Biochemist: The target is a bacterial glyoxalase/fosfomycin resistance/dioxygenase domain-containing protein: MIIPNLLVTDIEKSLSFYRDILGMELVVLVSPQKDVSFEGNGAGAAFATLEWKNQNNKNNEAQSGGQIMLQTAQSLADELPIYSSENSPTPSGTIYFRGLSPEIILNKVPQNIIVKGPLQQWYGMNELYLRDPDGYIICVGIPIGNAPQ

The starting binder is a nanobody, numbered sequentially along its chain: QVQLQESGGGLVQAGGSLRLSCAASGHTSRIKAIGWFRQAPGKEREFVGAIDWSDGSTSYADSVKDRFTISRDNAKNTVYLEMNNLKPEDTAVYYCAAMLAYPPGGFDEKFYRYWGQGTQVTVSS

Structure prediction before any mutation:
Amino acid sequence: MIIPNLLVTDIEKSLSFYRDILGMELVVLVSPQKDVSFEGNGAGAAFATLEWKNQNNKNNEAQSGGQIMLQTAQSLADELPIYSSENSPTPSGTIYFRGLSPEIILNKVPQNIIVKGPLQQWYGMNELYLRDPDGYIICVGIPIGNAPQ
Amino acid sequence: QVQLQESGGGLVQAGGSLRLSCAASGHTSRIKAIGWFRQAPGKEREFVGAIDWSDGSTSYADSVKDRFTISRDNAKNTVYLEMNNLKPEDTAVYYCAAMLAYPPGGFDEKFYRYWGQGTQVTVSS
């Protein structure tokens, strides 16, 4: 199991993207004072965990949703002194969220965060590329010919 | 929306054995760990042990290590706490709890979102 930890500037802004647009579920919030909660909008949070809910696949195998972590620069620097509390996100890769049809979320997506698509890729995926609040490039994709999710 | 129900508590003589059960229902696919905690009268609740849902690995508080065993029945969504060589100091209300996020670690009760109502274990001397 691999759980990415993304440096973010503002967890509340990140939740507006990952939870409210992509439909991820908030699992935990942690404050700078190490208070733990399981709900909220992320205002003033230092750390969050979100879960991607898998949809059933054609072979009926249960698949666990993945999780991602979000962490502020100050919180990350407190744990890993090699980082600075003044660090900003400098994304250089993409994260692929599989199992959601681009067409289902398209009316919730502001036009200015669409990087590419929707489009059908040569490798058999219908995809939409979005920019998150910190510049991370996020792909949402589903196999061509699946019912909308 | 995970529901947890403990069972199997009761009165037992010192040196005896008891097995507690924790039955999970609802959104059980979201569980990442099940922990056991206990609270004696007038004391703070303390960690007893936990089982990781992904690989079945277990951890225990030093006070119960080598006497208590946590196991899982995959078919029934049930976790067991087998308690052997019980001592009067083991008298407490025992709780099971569910953690839904992988980090942090398993011993800190504040990271457990869902809790059972507890079952009483009384060890007579």

Structural biologist: Every structure and binding effect discussed here is a computed prediction, not a measurement.

Biochemist: In the binder's CDR3, Y102 rests against target M1 and I3, F111 against V36, and R113 against F38. How would predicted binding shift with Y102K/F111N/R113T?

Structural biologist: It would probably weaken sharply, and the model cannot place the binder reliably. Losing aromatic contacts with nonpolar target residues may be costly, but no mutation is tested alone. The starting design remains the incumbent.

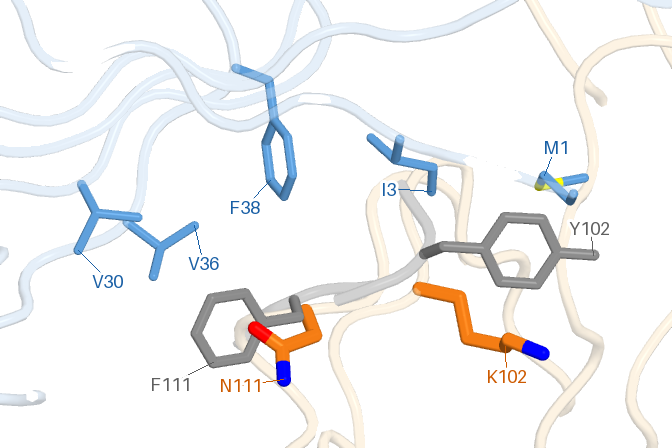
Y102K and F111N, laid onto the earlier pose near target M1, I3, V30, V36 and F38, with old side chains gray, new ones orange and target residues blue. The close-ups each come from a single predicted structure, whose polar contacts are dashed; some don't hold up in repeat predictions, and the text doesn't count them.

Biochemist: Binder L100, also in CDR3, makes a backbone hydrogen bond to target Q67, while F111 and R113 meet V36 and F38. I'm curious whether L100D/F111W/R113K is expected to hold the target more firmly.

Structural biologist: No, far less firmly in the prediction, with no dependable pose. Position 111 stays aromatic and 113 stays positive, so either shape matters there or the acid at 100 is unwelcome.

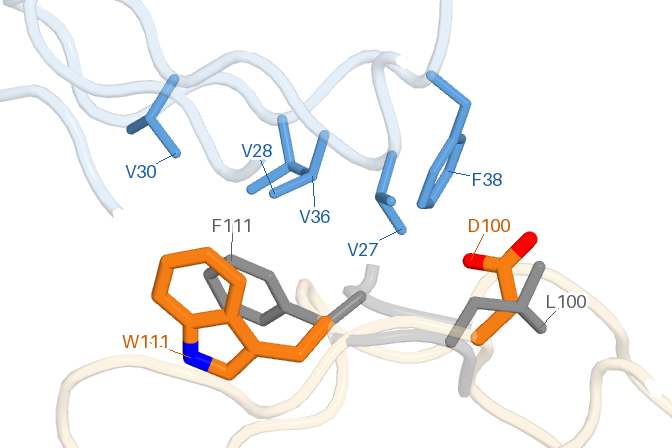
F111W and L100D near target V27, V28, V30, V36 and F38.

Biochemist: Is L100K/Y102K/F111Y, which changes the binder's partners for target Q67, M1, I3 and V36, predicted to bind weaker or stronger?

Structural biologist: Much weaker, most likely, and the modelled binding arrangement is again uncertain. Putting charges in place of leucine and tyrosine could disrupt the loop's fit, though the new hydroxyl at 111 may share the blame.

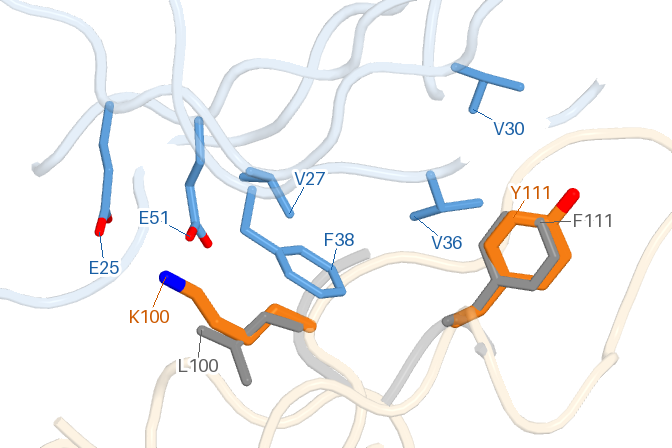
F111Y and L100K near target E25, V27, V30, V36, F38 and E51.

Biochemist: Binder R113 lies against target F38. Does R113L alone bring about stronger predicted binding?

Structural biologist: No, predicted binding weakens greatly, and no convincing complex emerges. Arginine's flat, charged tip can stack on an aromatic ring, and leucine's hydrophobicity is apparently no substitute.

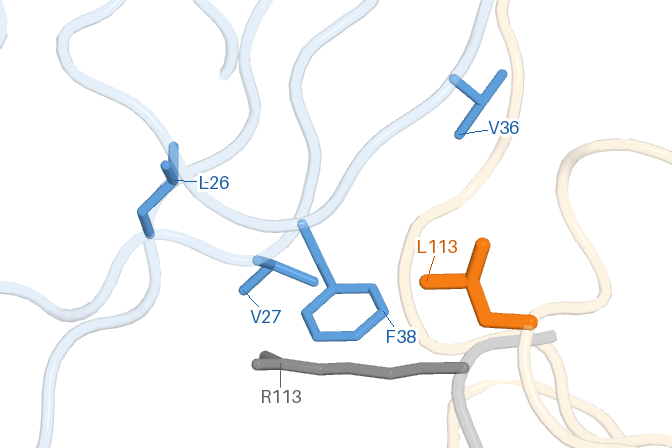
R113L near target L26, V27, V36 and F38.

Biochemist: Binder P103, in CDR3, sits against M69 on a target strand. Is computed binding enhanced by P103T?

Structural biologist: Yes, enhanced in the prediction, so this becomes the incumbent. T103 only grazes target I3, T49 and M69, and binder A101 loses its packing with T49. However, binder Y102 now settles against target Q67, and binder S29 against E61. Removing proline's constraint may let the loop seat itself better.

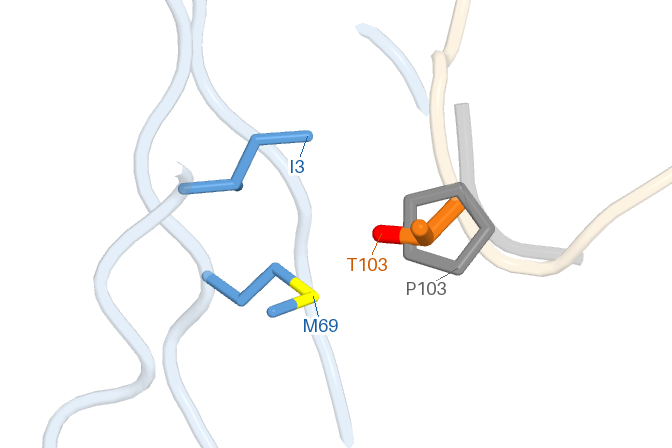
P103T near target I3 and M69.

Biochemist: Binder Y102 now touches target M1, I3 and Q67, with a backbone hydrogen bond to Q67. How would modelled binding shift with Y102V?

Structural biologist: It would likely weaken. Valine keeps I3 and the hydrogen bond but gives up packing with M1 and Q67, and binder S29 leaves target E61. A small side chain probably cannot span what the ring covers.

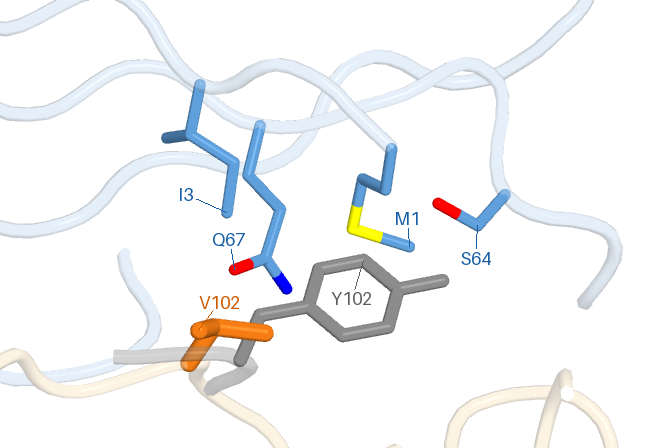
Y102V near target M1, I3, S64 and Q67.

Biochemist: Binder R113 still meets target F38. With T103 in place, is R113L expected to leave the target more firmly bound?

Structural biologist: No, it is predicted to bind far less firmly, again without a trustworthy pose. The same result in both backgrounds suggests a real preference for arginine here.

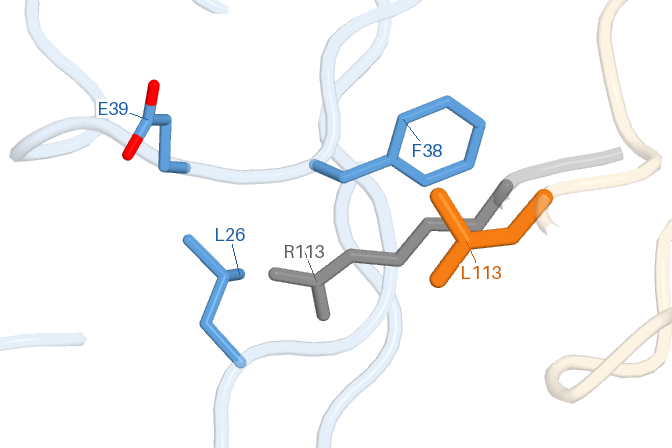
R113L near target L26, F38 and E39.

Biochemist: Binder S54, in CDR2, just brushes target M1. Is S54Y predicted to bind weaker than the incumbent, or stronger?

Structural biologist: Probably neither; they come out roughly equal. The tyrosine lies against M1 and hydrogen-bonds to its backbone, while binder S29 loses target E61. Those changes may cancel, or a contact at the chain's end may be worth little. S54 stays.

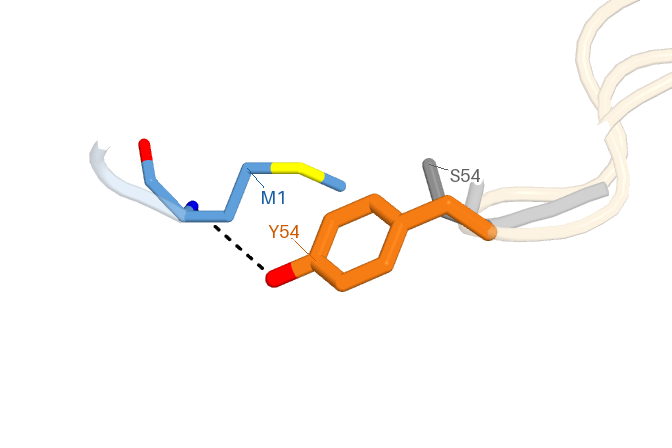
S54Y beside target M1.

Biochemist: Binder K32, in CDR1, forms a salt bridge with target E51, and L100 bonds to Q67. Binder K110, in CDR3, touches target V36 and hydrogen-bonds to the backbone of K34. Does K32N/L100N/K110W strengthen computed binding?

Structural biologist: No, binding is expected to fall steeply, and the model finds no reliable placement. Asparagine cannot form the salt bridge, and tryptophan lacks lysine's flexible reach, but this step cannot separate the causes.

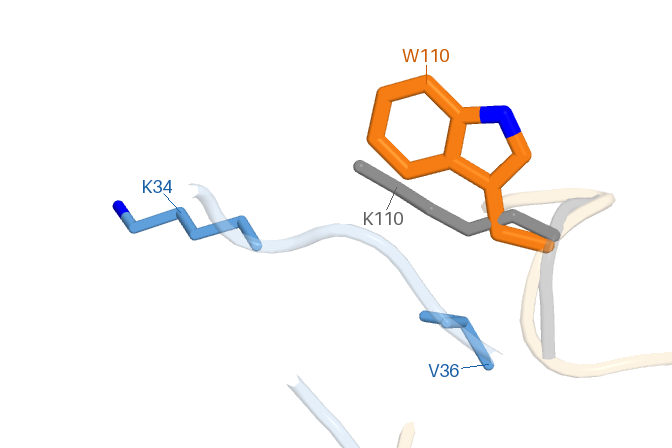
K110W, laid onto the earlier pose near target K34 and V36.

Biochemist: Binder A101, in CDR3, lightly touches target V27, T49 and Q67, and K110 meets K34 and V36. Is modelled binding enhanced by A101P/K110Q?

Structural biologist: No, greatly diminished in the prediction, with the pose unresolved. Proline might distort the backbone between binder L100 and Y102, which both bond to target Q67. Losing the lysine could matter too.

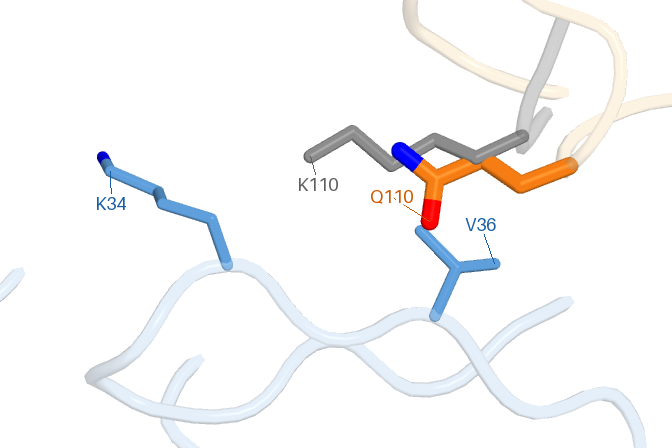
K110Q near target K34 and V36.

Biochemist: Binder R30, in CDR1, forms salt bridges with target E25 and E51 but presses against the similarly charged K53. Binder T103 grazes target I3, T49 and M69. How would predicted binding shift with R30S/T103P?

Structural biologist: It would likely weaken. S30 hydrogen-bonds to target K53, and P103 only skims F47. Binder A101 regains packing with target V27 and T49, but the Y102 packing with Q67 and the S29 contact with E61 disappear. That largely reverses the P103T step, making proline a suspect, although the lost salt bridges may contribute.

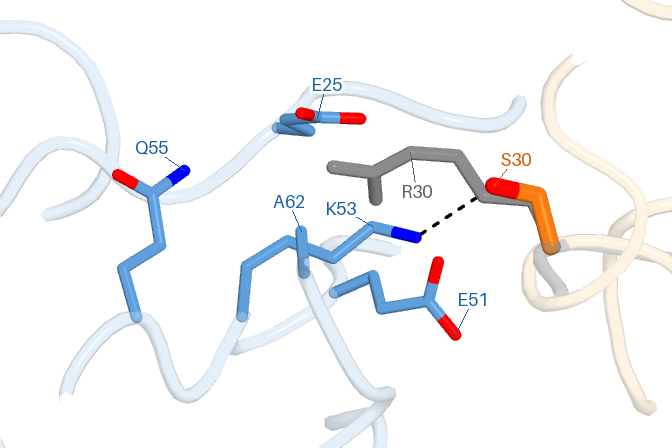
R30S near target E25, E51, K53, Q55 and A62.

Biochemist: Binder A33, in CDR1, has no lasting contact with the target, and T103 has only those light ones. I wonder whether A33Y/T103V is expected to hold more firmly.

Structural biologist: Yes, more firmly by prediction, and it becomes the incumbent. V103 nestles against target M69 and binder F111 gains V28, though binder S29 loses E61. Valine resembles threonine in shape but is nonpolar, which should suit methionine. Y33 makes no steady target contact, yet it could help shape the binder, so neither mutation gets sole credit.

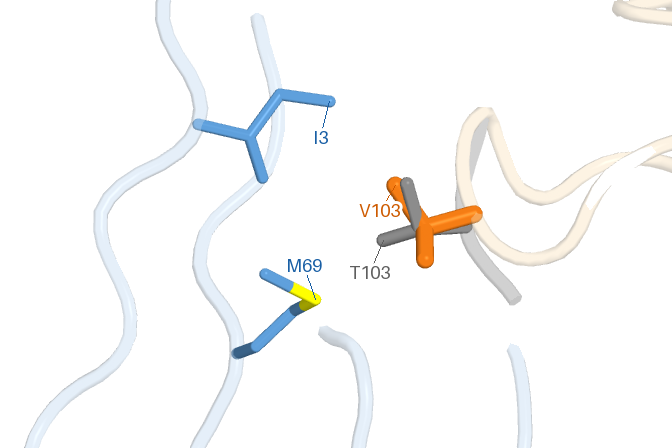
T103V near target I3 and M69.

Biochemist: Binder Y102 still covers target M1, I3 and Q67. Is Y102K alone predicted to bind weaker or stronger?

Structural biologist: Far weaker, most likely. Lysine retains I3 and the backbone bond to Q67 but loses packing with M1 and Q67, and binder V103 comes away from target M69. As with valine, a broad ring seems to be missed, and a charge beside nonpolar residues may add to the cost.

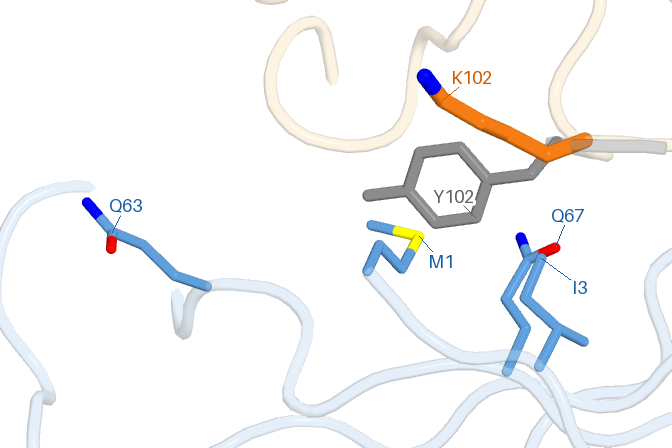
Y102K near target M1, I3, Q63 and Q67.

Biochemist: Binder R30 pairs with target E25 and E51, close to K53. Does R30D bring about stronger computed binding?

Structural biologist: No; predicted binding about matches the incumbent's, so R30 stays. Aspartate forms a salt bridge with K53 but sits near the negative E25. This patch carries both charges, so either sign probably earns attraction along with repulsion.

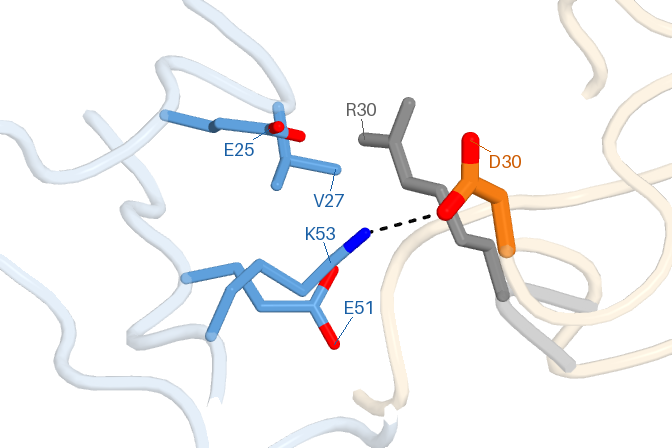
R30D near target E25, V27, E51 and K53.

Biochemist: Binder L100 and Y102 both make backbone bonds to target Q67, and Y102 rests against M1, I3 and Q67. Is modelled binding enhanced by L100K/Y102F?

Structural biologist: No, it is predicted to be much diminished. Both backbone bonds survive, and F102 keeps M1 and I3, but its packing with Q67 goes. Binder V103 also loses target M69, and F111 loses V28. The new charge or the missing hydroxyl may unsettle the wider loop.

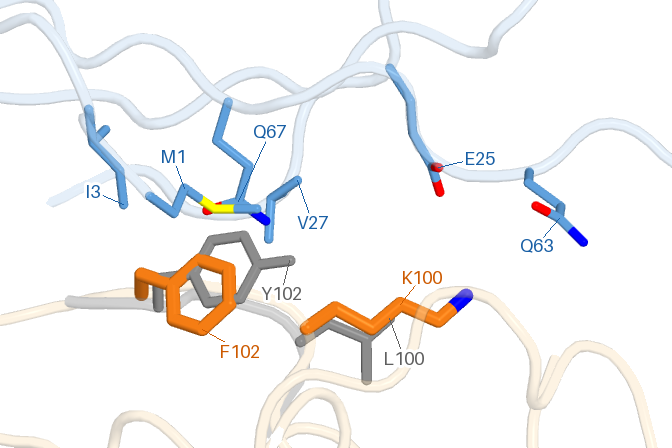
Y102F and L100K near target M1, I3, E25, V27, Q63 and Q67.

Biochemist: Binder A101 brushes target V27 and Q67, K110 meets K34 and V36, and F111 lies across V28, V30 and V36. How would predicted binding shift with A101S/K110I/F111I?

Structural biologist: It would probably weaken severely, and the model offers no credible pose. Isoleucine cannot make lysine's side-chain hydrogen bond and may cover the valines less well than phenylalanine, though the serine cannot be cleared either.

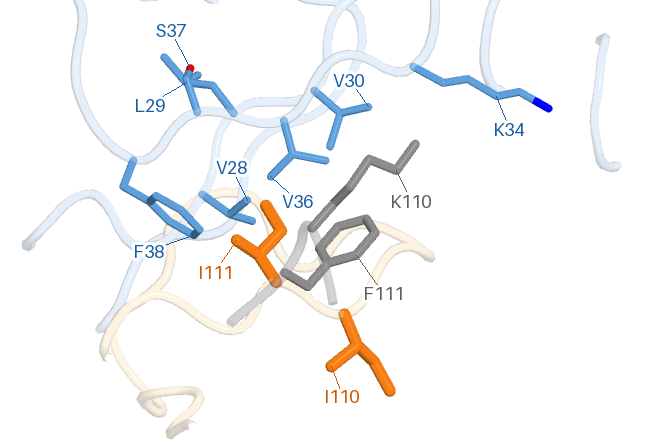
F111I and K110I, laid onto the earlier pose near target V28, L29, V30, K34, V36, S37 and F38.

Biochemist: Binder R30 faces target E25, E51 and K53, while D52 in CDR2 and M99 in CDR3 make no persistent target contact. Is R30D/D52L/M99Q expected to leave the target more firmly bound?

Structural biologist: Yes, more firmly in the prediction, so it becomes the incumbent. D30 again pairs with target K53 near E25, and neither L52 nor Q99 steadily touches the target. Since R30D alone changes little, the gain presumably needs one or both of the others. The contacts do not explain it.

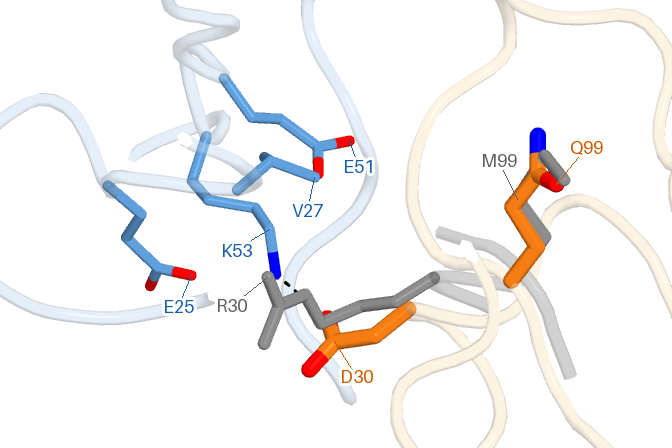
R30D and M99Q near target E25, V27, E51 and K53.

Biochemist: Which design is best overall?

Structural biologist: That one, which carries R30D/A33Y/D52L/M99Q/P103V relative to the start. It is predicted to bind far better, with a confidently modelled interface.

Its sequence is: QVQLQESGGGLVQAGGSLRLSCAASGHTSDIKYIGWFRQAPGKEREFVGAILWSDGSTSYADSVKDRFTISRDNAKNTVYLEMNNLKPEDTAVYYCAAQLAYVPGGFDEKFYRYWGQGTQVTVSS

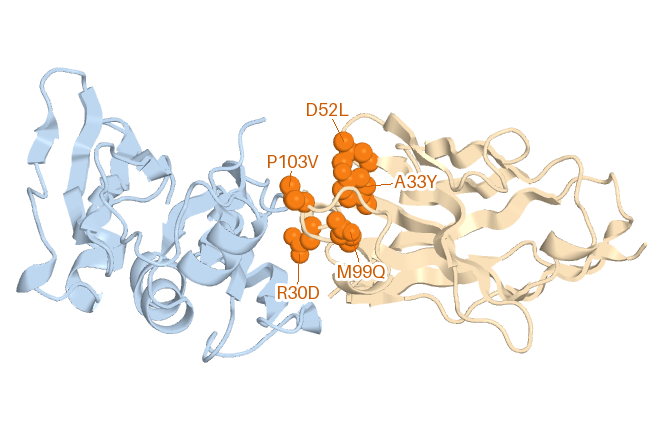
The whole final complex, with the target pale blue, the binder pale orange and side chains that differ from the start as orange spheres.

Biochemist: What does this target want from a binder?

Structural biologist: The predictions favor an interface carried mainly by CDR3. The clearest preferences are tyrosine at binder 102, spanning target M1, I3 and Q67, and arginine at 113, against target F38. At 103, threonine beats proline, and the best design has a compact, nonpolar valine against target M69.

They also favor keeping binder F111 over the target's strand valines, K110 beside V36, L100 with its backbone bond to Q67, a small A101, and K32 paired with E51. Those are less certain, since they change only in combination. Binder 30 accepts either charge, and tyrosine at 54 adds nothing evident. Y33, L52 and Q99 accompany gains without steady target contact.

The changes to avoid, by these predictions, are a small or positive side chain at 102, leucine at 113, a return to proline at 103, and replacing several of the CDR3 contact residues at once.